A histidine, able both to hydrogen-bond and to lie flat against a neighbouring side chain, stands at one end of a largely helical site on the ribosomal processing cysteine protease Prp from Acidaminococcus. An 80-residue minibinder with three helices is modelled against this site. All structures are model-generated, and the binding effects are predicted from them, not measured.

Target sequence: MIAVDIYYNRHGRIRRYRVSGHAEYNPEGFDEVCYAVSLNTQVAANGLNEVLHRKVDYSIDQEDGSLAVRLVDEPDAKTDAVLKTMVCGLRHLQKTYSQDYLMIKEHRR

Starting binder sequence: QFLERFPPEAQEAIREAWEAVEEVVEDGDDDDEDVRRLARAQLRVEELMLDLAAERVGSPAVAERFRETARSLREQVEEQ

Predicted starting complex, target first:
């Protein structure tokens, strides 16, 4: 199972997210779920940093490969558009592969 | 820096798609229309990436699921 944790500020804008775990959809070959989640979440990080020119705290845990992405400064309308578009994509992936392989957790405050 | 995490052919597609909306980002600061254009551009990048992945996987079933995901992304942020 992959878990994506979404963290909102008190204005309802996304300020960080974390991708952890392994889908195990195909444990001995190409894991299409892991690839699609990685694509969606890394494209979003690219949009924040390379297009919106926002400072992003981005780290990958070398032991388990988990990804953490955090806006250094306060979110705004454009950063939230990028990140909510990412979440829409993740919800579709969850419908496609089921909650057995992808879980989306939302953390408000 | 983050583009380096993608395959080289994907890096070029991402760059090209984001360049199409760079002017929108620079001209429109927080206009609702500019925010929607940004969302559509991001979905276009993701759609192109999934289409590229679908062409490279050796499984028709995986390719179809990737194409379905790309189609769904487009529909969720469509102007209709």
């Amino acid at each position: 199972m992959i878990a994506v944790d979404i963290y909102y500020n008190r204005h309802g804008r996304i300020r960080r997210y974390r991708v952890s775990g392994h889908a195990e959809y195909n444990p001995e070959g190409f894991d299409e779920v892991c690839y699609a989640v990685s694509l969606n979440t890394q494209v979003a990080a690219n949009g924040l940093n390379e297009v919106l020119h926002r400072k992003v705290d981005y780290s990958i845990d070398q032991e388990d490969g988990s990804l953490a992405v955090r806006l250094v400064d306060e979110p705004d309308a454009k950063t939230d558009a990028v990140l909510k578009t990412m979440v829409c994509g993740l919800r579709h992936l969850q419908k496609t592969y089921s909650q057995d392989y992808l879980m989306i957790k939302e953390h408000r405050r | 820096q983050f583009l380096e995490r993608f395959p080289p052919e994907a890096q070029e597609a991402i760059r090209e798609a984001w360049e199409a909306v760079e002017e929108v980002v620079e001209d429109g600061d927080d206009d609702d229309e500019d925010v929607r254009r940004l969302a559509r551009a991001q979905l276009r990048v993701e759609e192109l990436m999934l289409d590229l992945a679908a062409e490279r996987v050796g499984s028709p079933a995986v390719a179809e699921r990737f194409r379905e995901t790309a189609r769904s992304l487009r529909e969720q942020v469509e102007e209709q």

That histidine is target His92. It faces binder helix 3, while helix 2 crosses target Leu39, Val43 and Thr85, and helix 1 lies near target Asn46 and Val51. Each variant changes the binder and is compared with the template, the best design so far.

## Variant 1

If G28T+L38Y+R65Y were made, binding would probably be compromised. In the template, binder Leu38 rests against target Lys78 and Val82, Arg65 forms a salt bridge with target Glu32, and loop residue Gly28 grazes target Lys78. The variant cannot be placed reliably, so crowding at position 38 and loss of the charge pair are only possible explanations.

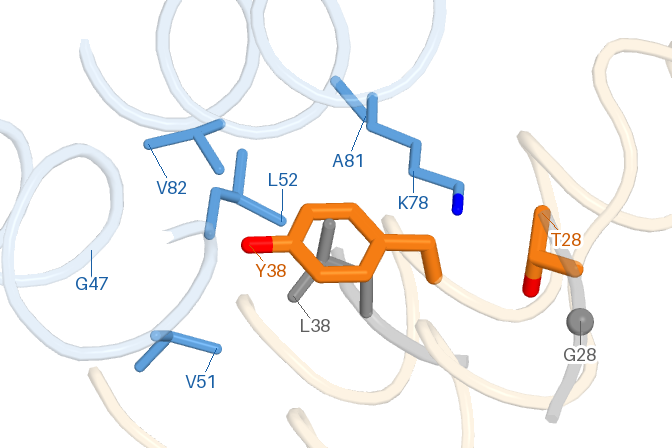
L38Y and G28T near target Leu52, Lys78 and Val82, with old side chains in gray, new ones in orange and target residues in blue. The close-ups each come from a single predicted structure, whose polar contacts are dashed; a bond that most other predictions lack is treated as absent in the text.

## Variant 2

F2W+T69V+S72G is classified as affinity-enhancing in the prediction. In the binder's opening loop, Trp2 meets target Ala45 and Asn46, where Phe2 met Asn46, Asn49 and Tyr58. On helix 3, Val69 replaces a hydroxyl with a methyl beside target Leu93 and Thr96, plausibly a better match for leucine. Gly72 bonds to target His92 through its backbone, preserving a link that Ser72 made. This becomes the template.

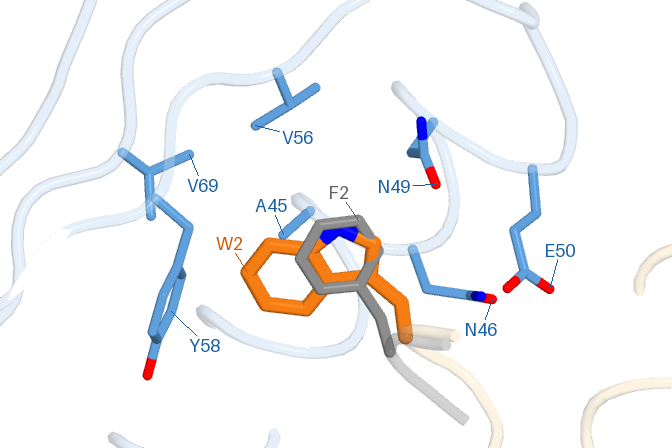
F2W beside target Ala45, Asn46, Asn49 and Tyr58.

## Variant 3

With W18F+R56S+V62T, binding is expected to stay level with the template. Phe18 on helix 1 gives up the tryptophan's hydrogen bond to target Asn46 but lies against that residue and Val43. Thr62 on helix 3 adds a hydrogen bond to target Glu32, and position 56 has no lasting contact either way. Gains and losses may cancel, and the template stands.

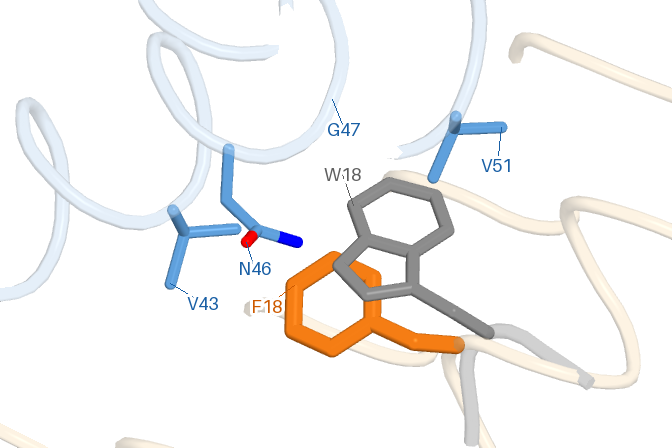
W18F among target Val43, Asn46, Gly47 and Val51.

## Variant 4

F6I+F66H+V69L is likely a major setback. Binder Phe6 normally covers target Gln42 and Val43, Phe66 lies against target Glu32 and Tyr35, and Val69 meets target Leu93 and Thr96. No dependable pose emerges, though removing both phenyl rings could plausibly loosen opposite ends of the interface.

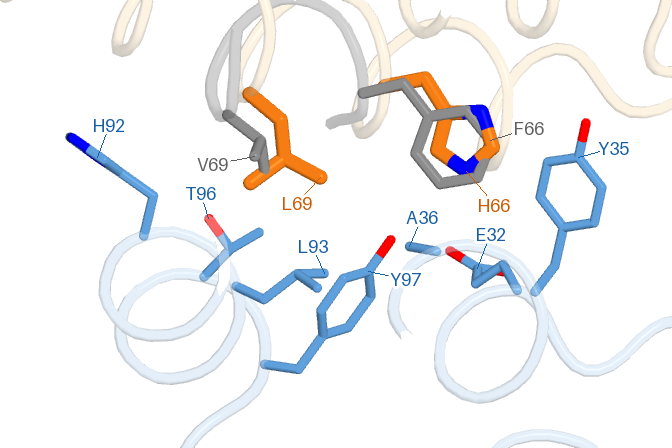
V69L and F66H near target Glu32, Tyr35, Leu93 and Thr96.

## Variant 5

Owing to W18F+M49V+Q76D, the modelled complex strengthens greatly. Binder Phe18 now touches target Val51 as well as Val43 and Asn46. Val49 on helix 2 adds target Val43 to the Leu39 contact that methionine made, setting a compact hydrocarbon against nonpolar partners. Asp76 on helix 3 keeps the hydrogen bond to target His92 and also sits against it. Since W18F also appears in a neutral variant, the gain may depend on its companions. All three are carried forward.

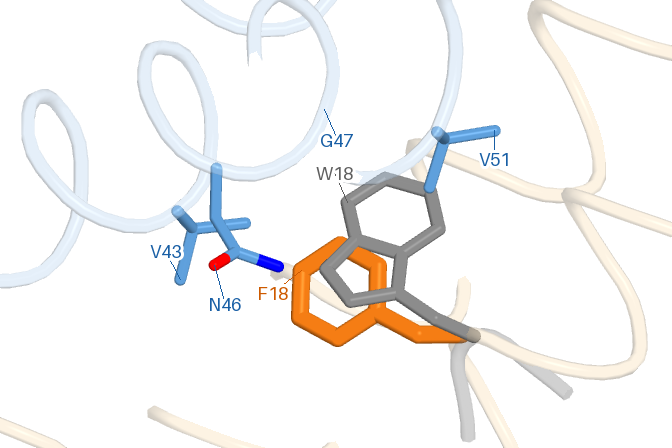
W18F facing target Val43, Asn46, Gly47 and Val51.

## Variant 6

If F18Y+L50A+V57M were made, binding would probably be severely compromised. Binder Tyr18 hydrogen-bonds to target Asn46 and the Val43 backbone but no longer packs against Val43. Ala50 on helix 2 loses a faint contact with target Ala36, while loop residue Met57 keeps target Phe30. The new bonds may not repay burying a hydroxyl, or the alanine may leave a cavity.

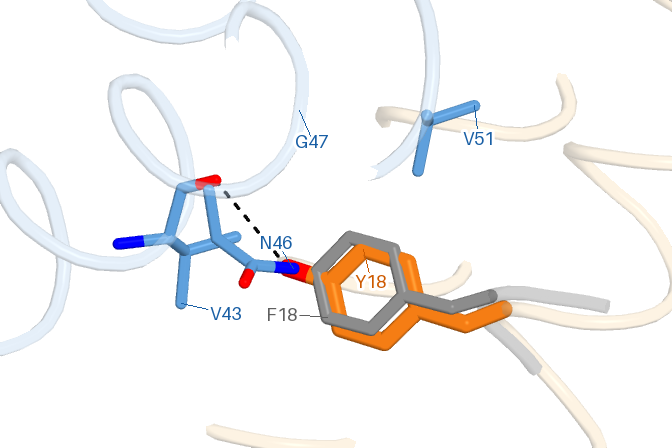
F18Y beside target Val43, Asn46 and Val51.

## Variant 7

The predicted classification of E22Y+L50M+L73Y is affinity-neutral. Tyr22 on helix 1 reaches target Leu52 and Lys78, Met50 reaches target Leu93, and Tyr73 on helix 3 keeps the leucine's contacts with target Cys88 and His92. However, the pose shifts and binder Phe18 leaves target Asn46 and Val51, perhaps offsetting the additions. The template is retained.

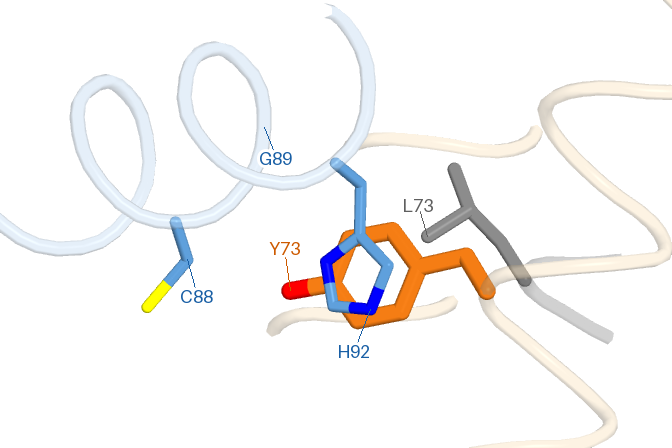
L73Y near target Cys88, Gly89 and His92, with the old binder laid onto the new pose.

## Variant 8

With E22Y+D30N+F66N, binding is expected to fall sharply, and the binder's placement becomes uncertain. Asn30 lacks the charge with which the binder's loop residue Asp30 pairs with target Lys78. Asn66 lacks the ring that spans target Glu32, Tyr35 and Ala36. These losses are the likelier causes, since E22Y is tolerated in variant 7.

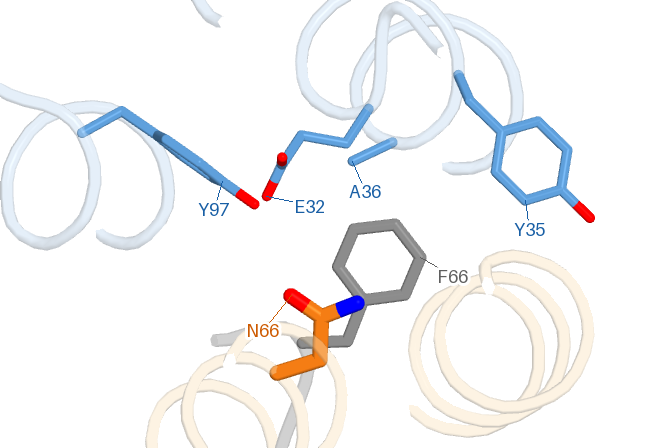
F66N near target Glu32, Tyr35 and Ala36, with the variant laid onto the earlier design's pose.

## Variant 9

E46D+R65K+V69Y is likely a large step backward. Binder Glu46 on helix 2 hydrogen-bonds to target Asn40, Thr85 and the Met86 backbone; aspartate, a carbon shorter, loses these bonds. Lys65 bonds to the target Thr96 backbone but abandons the Glu32 salt bridge. Tyr69 extends to target Ala36 and Gly89, yet its added bulk apparently cannot make up for the lost polar links.

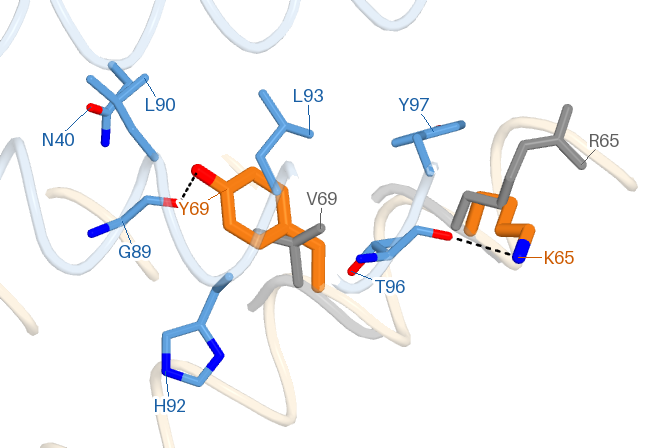
V69Y and R65K near target Gly89, His92, Leu93, Thr96 and Tyr97.

## Variant 10

Owing to V21I+L38I+V57I, the complex is predicted to weaken markedly. Binder Ile21 still touches target Val51, and Ile57 adds target Tyr35 to its Phe30 contact. Ile38, branched closer to the backbone than leucine, loses target Val82, while binder Glu46 lets go of target Thr85. These modest changes in shape may unseat helix 2.

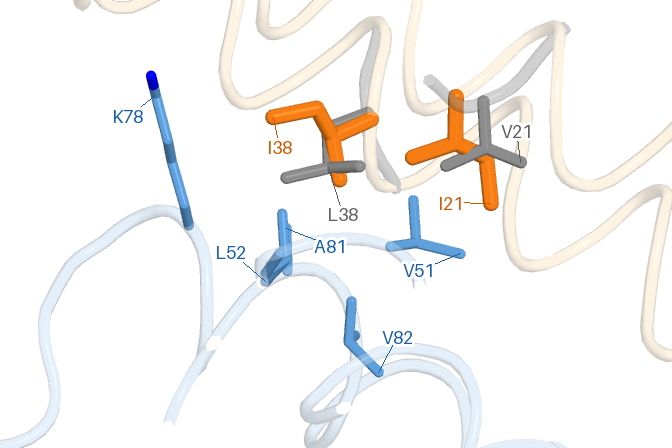
L38I and V21I near target Val51, Lys78, Ala81 and Val82.

## Variant 11

If F6I+E22F+V25L were made, binding would probably suffer heavily. Binder Ile6 touches target Asn46 instead of Leu39. On helix 1, Phe22 reaches target Leu52, Lys78 and Val82, while Leu25 moves from target Leu52 to Lys78 and Ala81. The bulkier pair may displace the helix, as binder Val21 loses target Val51 and Phe18 loses target Asn46.

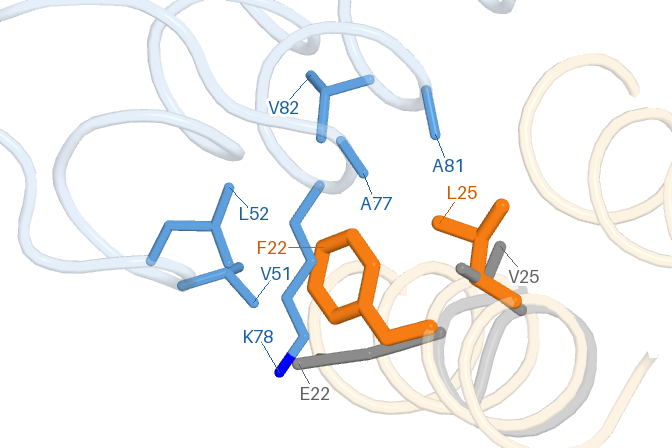
V25L and E22F near target Leu52, Lys78, Ala81 and Val82, with the old binder laid onto the new pose.

## Variant 12

V21A+E47M+V62T is predicted to be affinity-enhancing. Binder Ala21 keeps target Val51 with less bulk, and Thr62 offers target Glu32 a hydrogen bond that valine cannot. Position 47 on helix 2 stays clear of the target. Binder Glu22 also gains a hydrogen bond to target His53, and Trp2 reaches target Leu39, suggesting a closer fit. This is the new template.

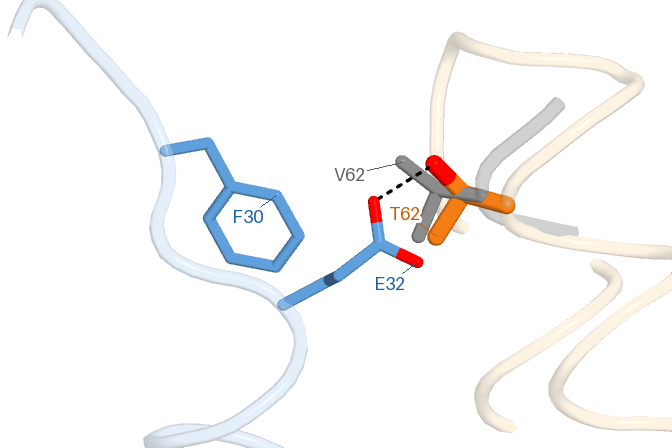
V62T beside target Phe30 and Glu32.

## Variant 13

With D29G+A39M+D51E, binding is expected to increase. On helix 2, Met39 lies against target Ala81 and Thr85, which alanine scarcely reached, so its flexible chain plausibly fills spare room. Binder position 29 only grazes target Lys78 before and after, and position 51 makes no sustained contact. Binder Glu68 also gains a hydrogen bond to target Thr96. All three changes enter the template.

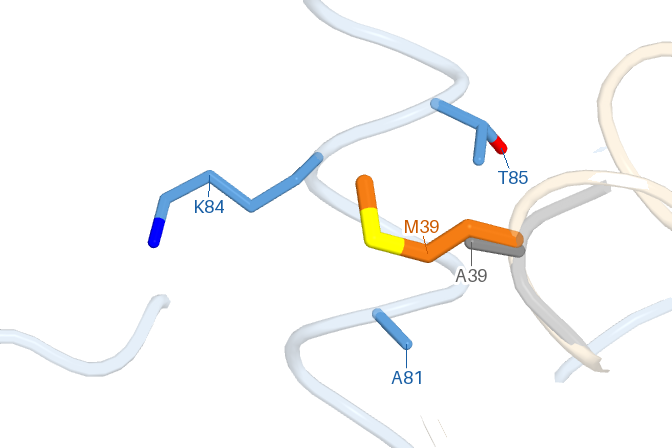
A39M beside target Ala81, Lys84 and Thr85.

## Variant 14

L38N+V49K+L73I is likely a serious setback. The changes put an amide where binder Leu38 meets target Lys78, Ala81 and Val82, a charge where Val49 meets target Leu39 and Val43, and a different branch beside target Cys88 and His92. No trustworthy pose results, but burying polar groups against those nonpolar patches would be costly.

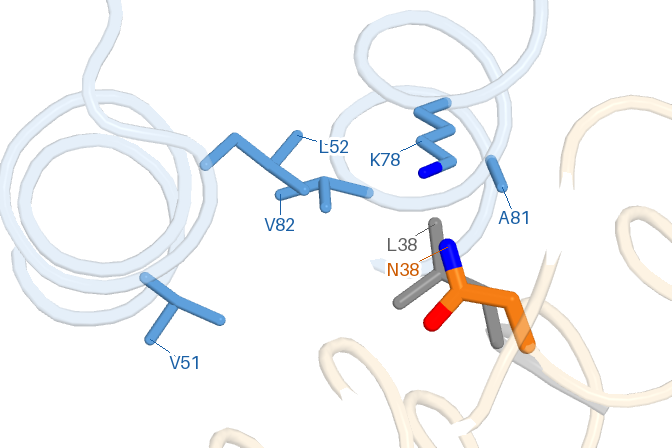
L38N near target Leu52, Lys78, Ala81 and Val82.

## Variant 15

Owing to F18N+E22P+D30P, the modelled complex weakens considerably. Binder Asn18 only brushes target Asn46 and Val51, vacating the surface the ring covered. Pro22 loses the hydrogen bond to target His53 and may distort helix 1, while Pro30 removes the salt bridge to target Lys78.

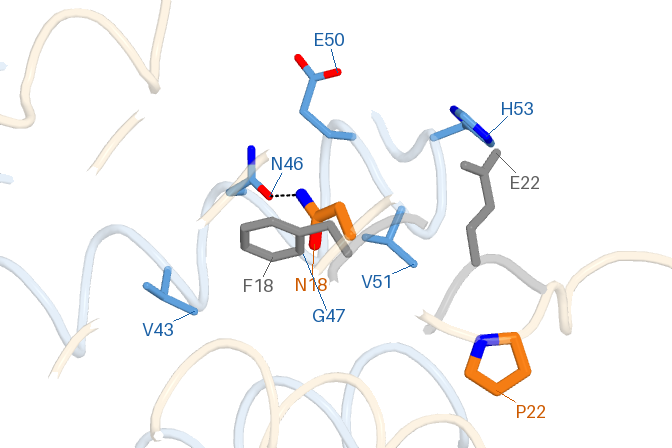
F18N and E22P near target Val43, Asn46, Val51 and His53.

## Variant 16

If V49F+E68L+L73H were made, binding would probably be badly compromised. Binder Phe49 meets the same target Leu39 and Val43 as valine, but its bulk may explain why binder Trp2 and Phe6 lose Leu39. Leu68 cannot keep the hydrogen bond to target Thr96, and the more polar His73 trades target Cys88 for Gly89.

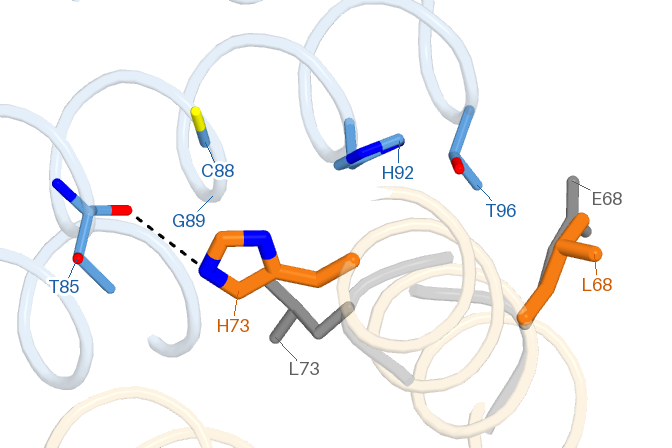
L73H and E68L near target Cys88, Gly89, His92 and Thr96.

## Variant 17

A53Y+T62V+D76T is classified as affinity-reducing in the prediction. Tyr53 on helix 2 reaches target Phe30, Tyr35 and Leu39, but possibly displaces its neighbours, since binder Val57 loses Phe30 and Phe66 loses Tyr35. Val62 forfeits the hydrogen bond to target Glu32, while Thr76 keeps the bond to target His92.

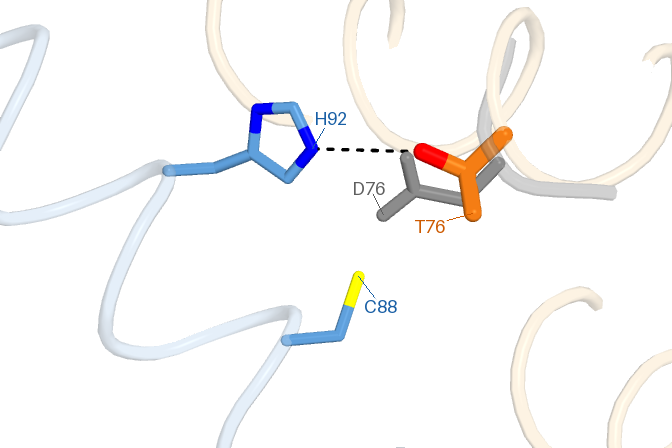
D76T beside target Cys88 and His92.

## Variant 18

With F6D+F18W+V69A, binding is expected to drop steeply. Binder Asp6 leaves target Leu39, and Ala69 retains target His92 but loses Leu93 and Thr96. Trp18 keeps the phenylalanine's partners and adds target Gly47, so the lost nonpolar contacts at positions 6 and 69 seem the likelier cause.

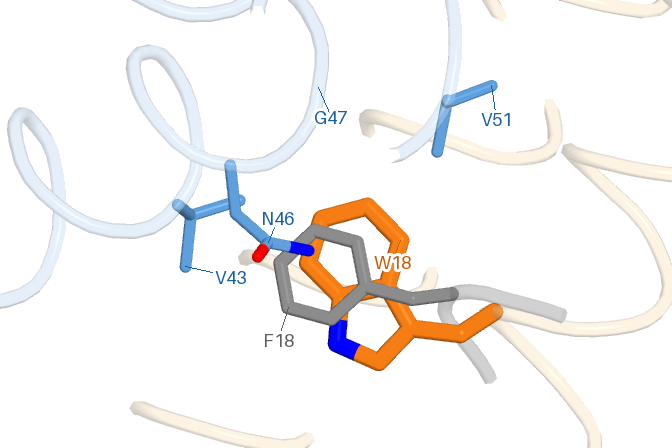
F18W among target Val43, Asn46, Gly47 and Val51.

## The resulting design

The best design is variant 13, which accumulates F2W+T69V+S72G, W18F+M49V+Q76D, V21A+E47M+V62T and D29G+A39M+D51E. Its interface is modelled with confidence, and it is predicted to bind far better than the starting design.

Final binder sequence: QWLERFPPEAQEAIREAFEAAEEVVEDGGDDDEDVRRLMRAQLRVEMLVLELAAERVGSPATAERFREVARGLREDVEEQ

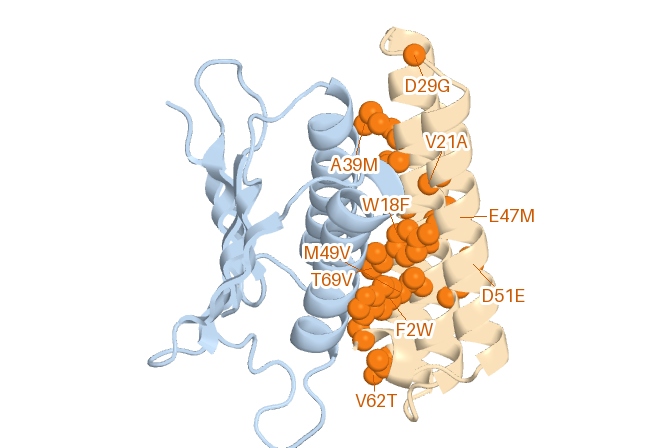
The whole final complex, with the target in pale blue, the binder in pale orange and side chains that differ from the start as orange spheres.

## What the target wants

Because changes come in groups, preferences at single positions are inferences. The predictions favor closely fitted nonpolar side chains over target Leu39, Val43 and Val51: aromatic rings at binder positions 2, 6 and 18, with small residues at 21 and 49. They also favor binder Leu38 and Met39 against target Ala81, Val82 and Thr85, Phe66 against target Tyr35, Val69 against target Leu93, and Leu73 beside target Cys88.

The favored polar partners are binder Glu46 for target Thr85 and the Met86 backbone, Thr62 and Arg65 for target Glu32, Asp30 for target Lys78, and Glu22 for target His53. Binder Glu68 pairs with target Thr96, and Asp76 and the Gly72 backbone with target His92.

The predictions disfavor variants that put polar groups at binder positions 18, 38, 49 or 66, remove the ring at 6, shorten Glu46, or resize Val49 or Val69. Extra contacts from a bulkier side chain appear to offer little when established ones are lost in exchange.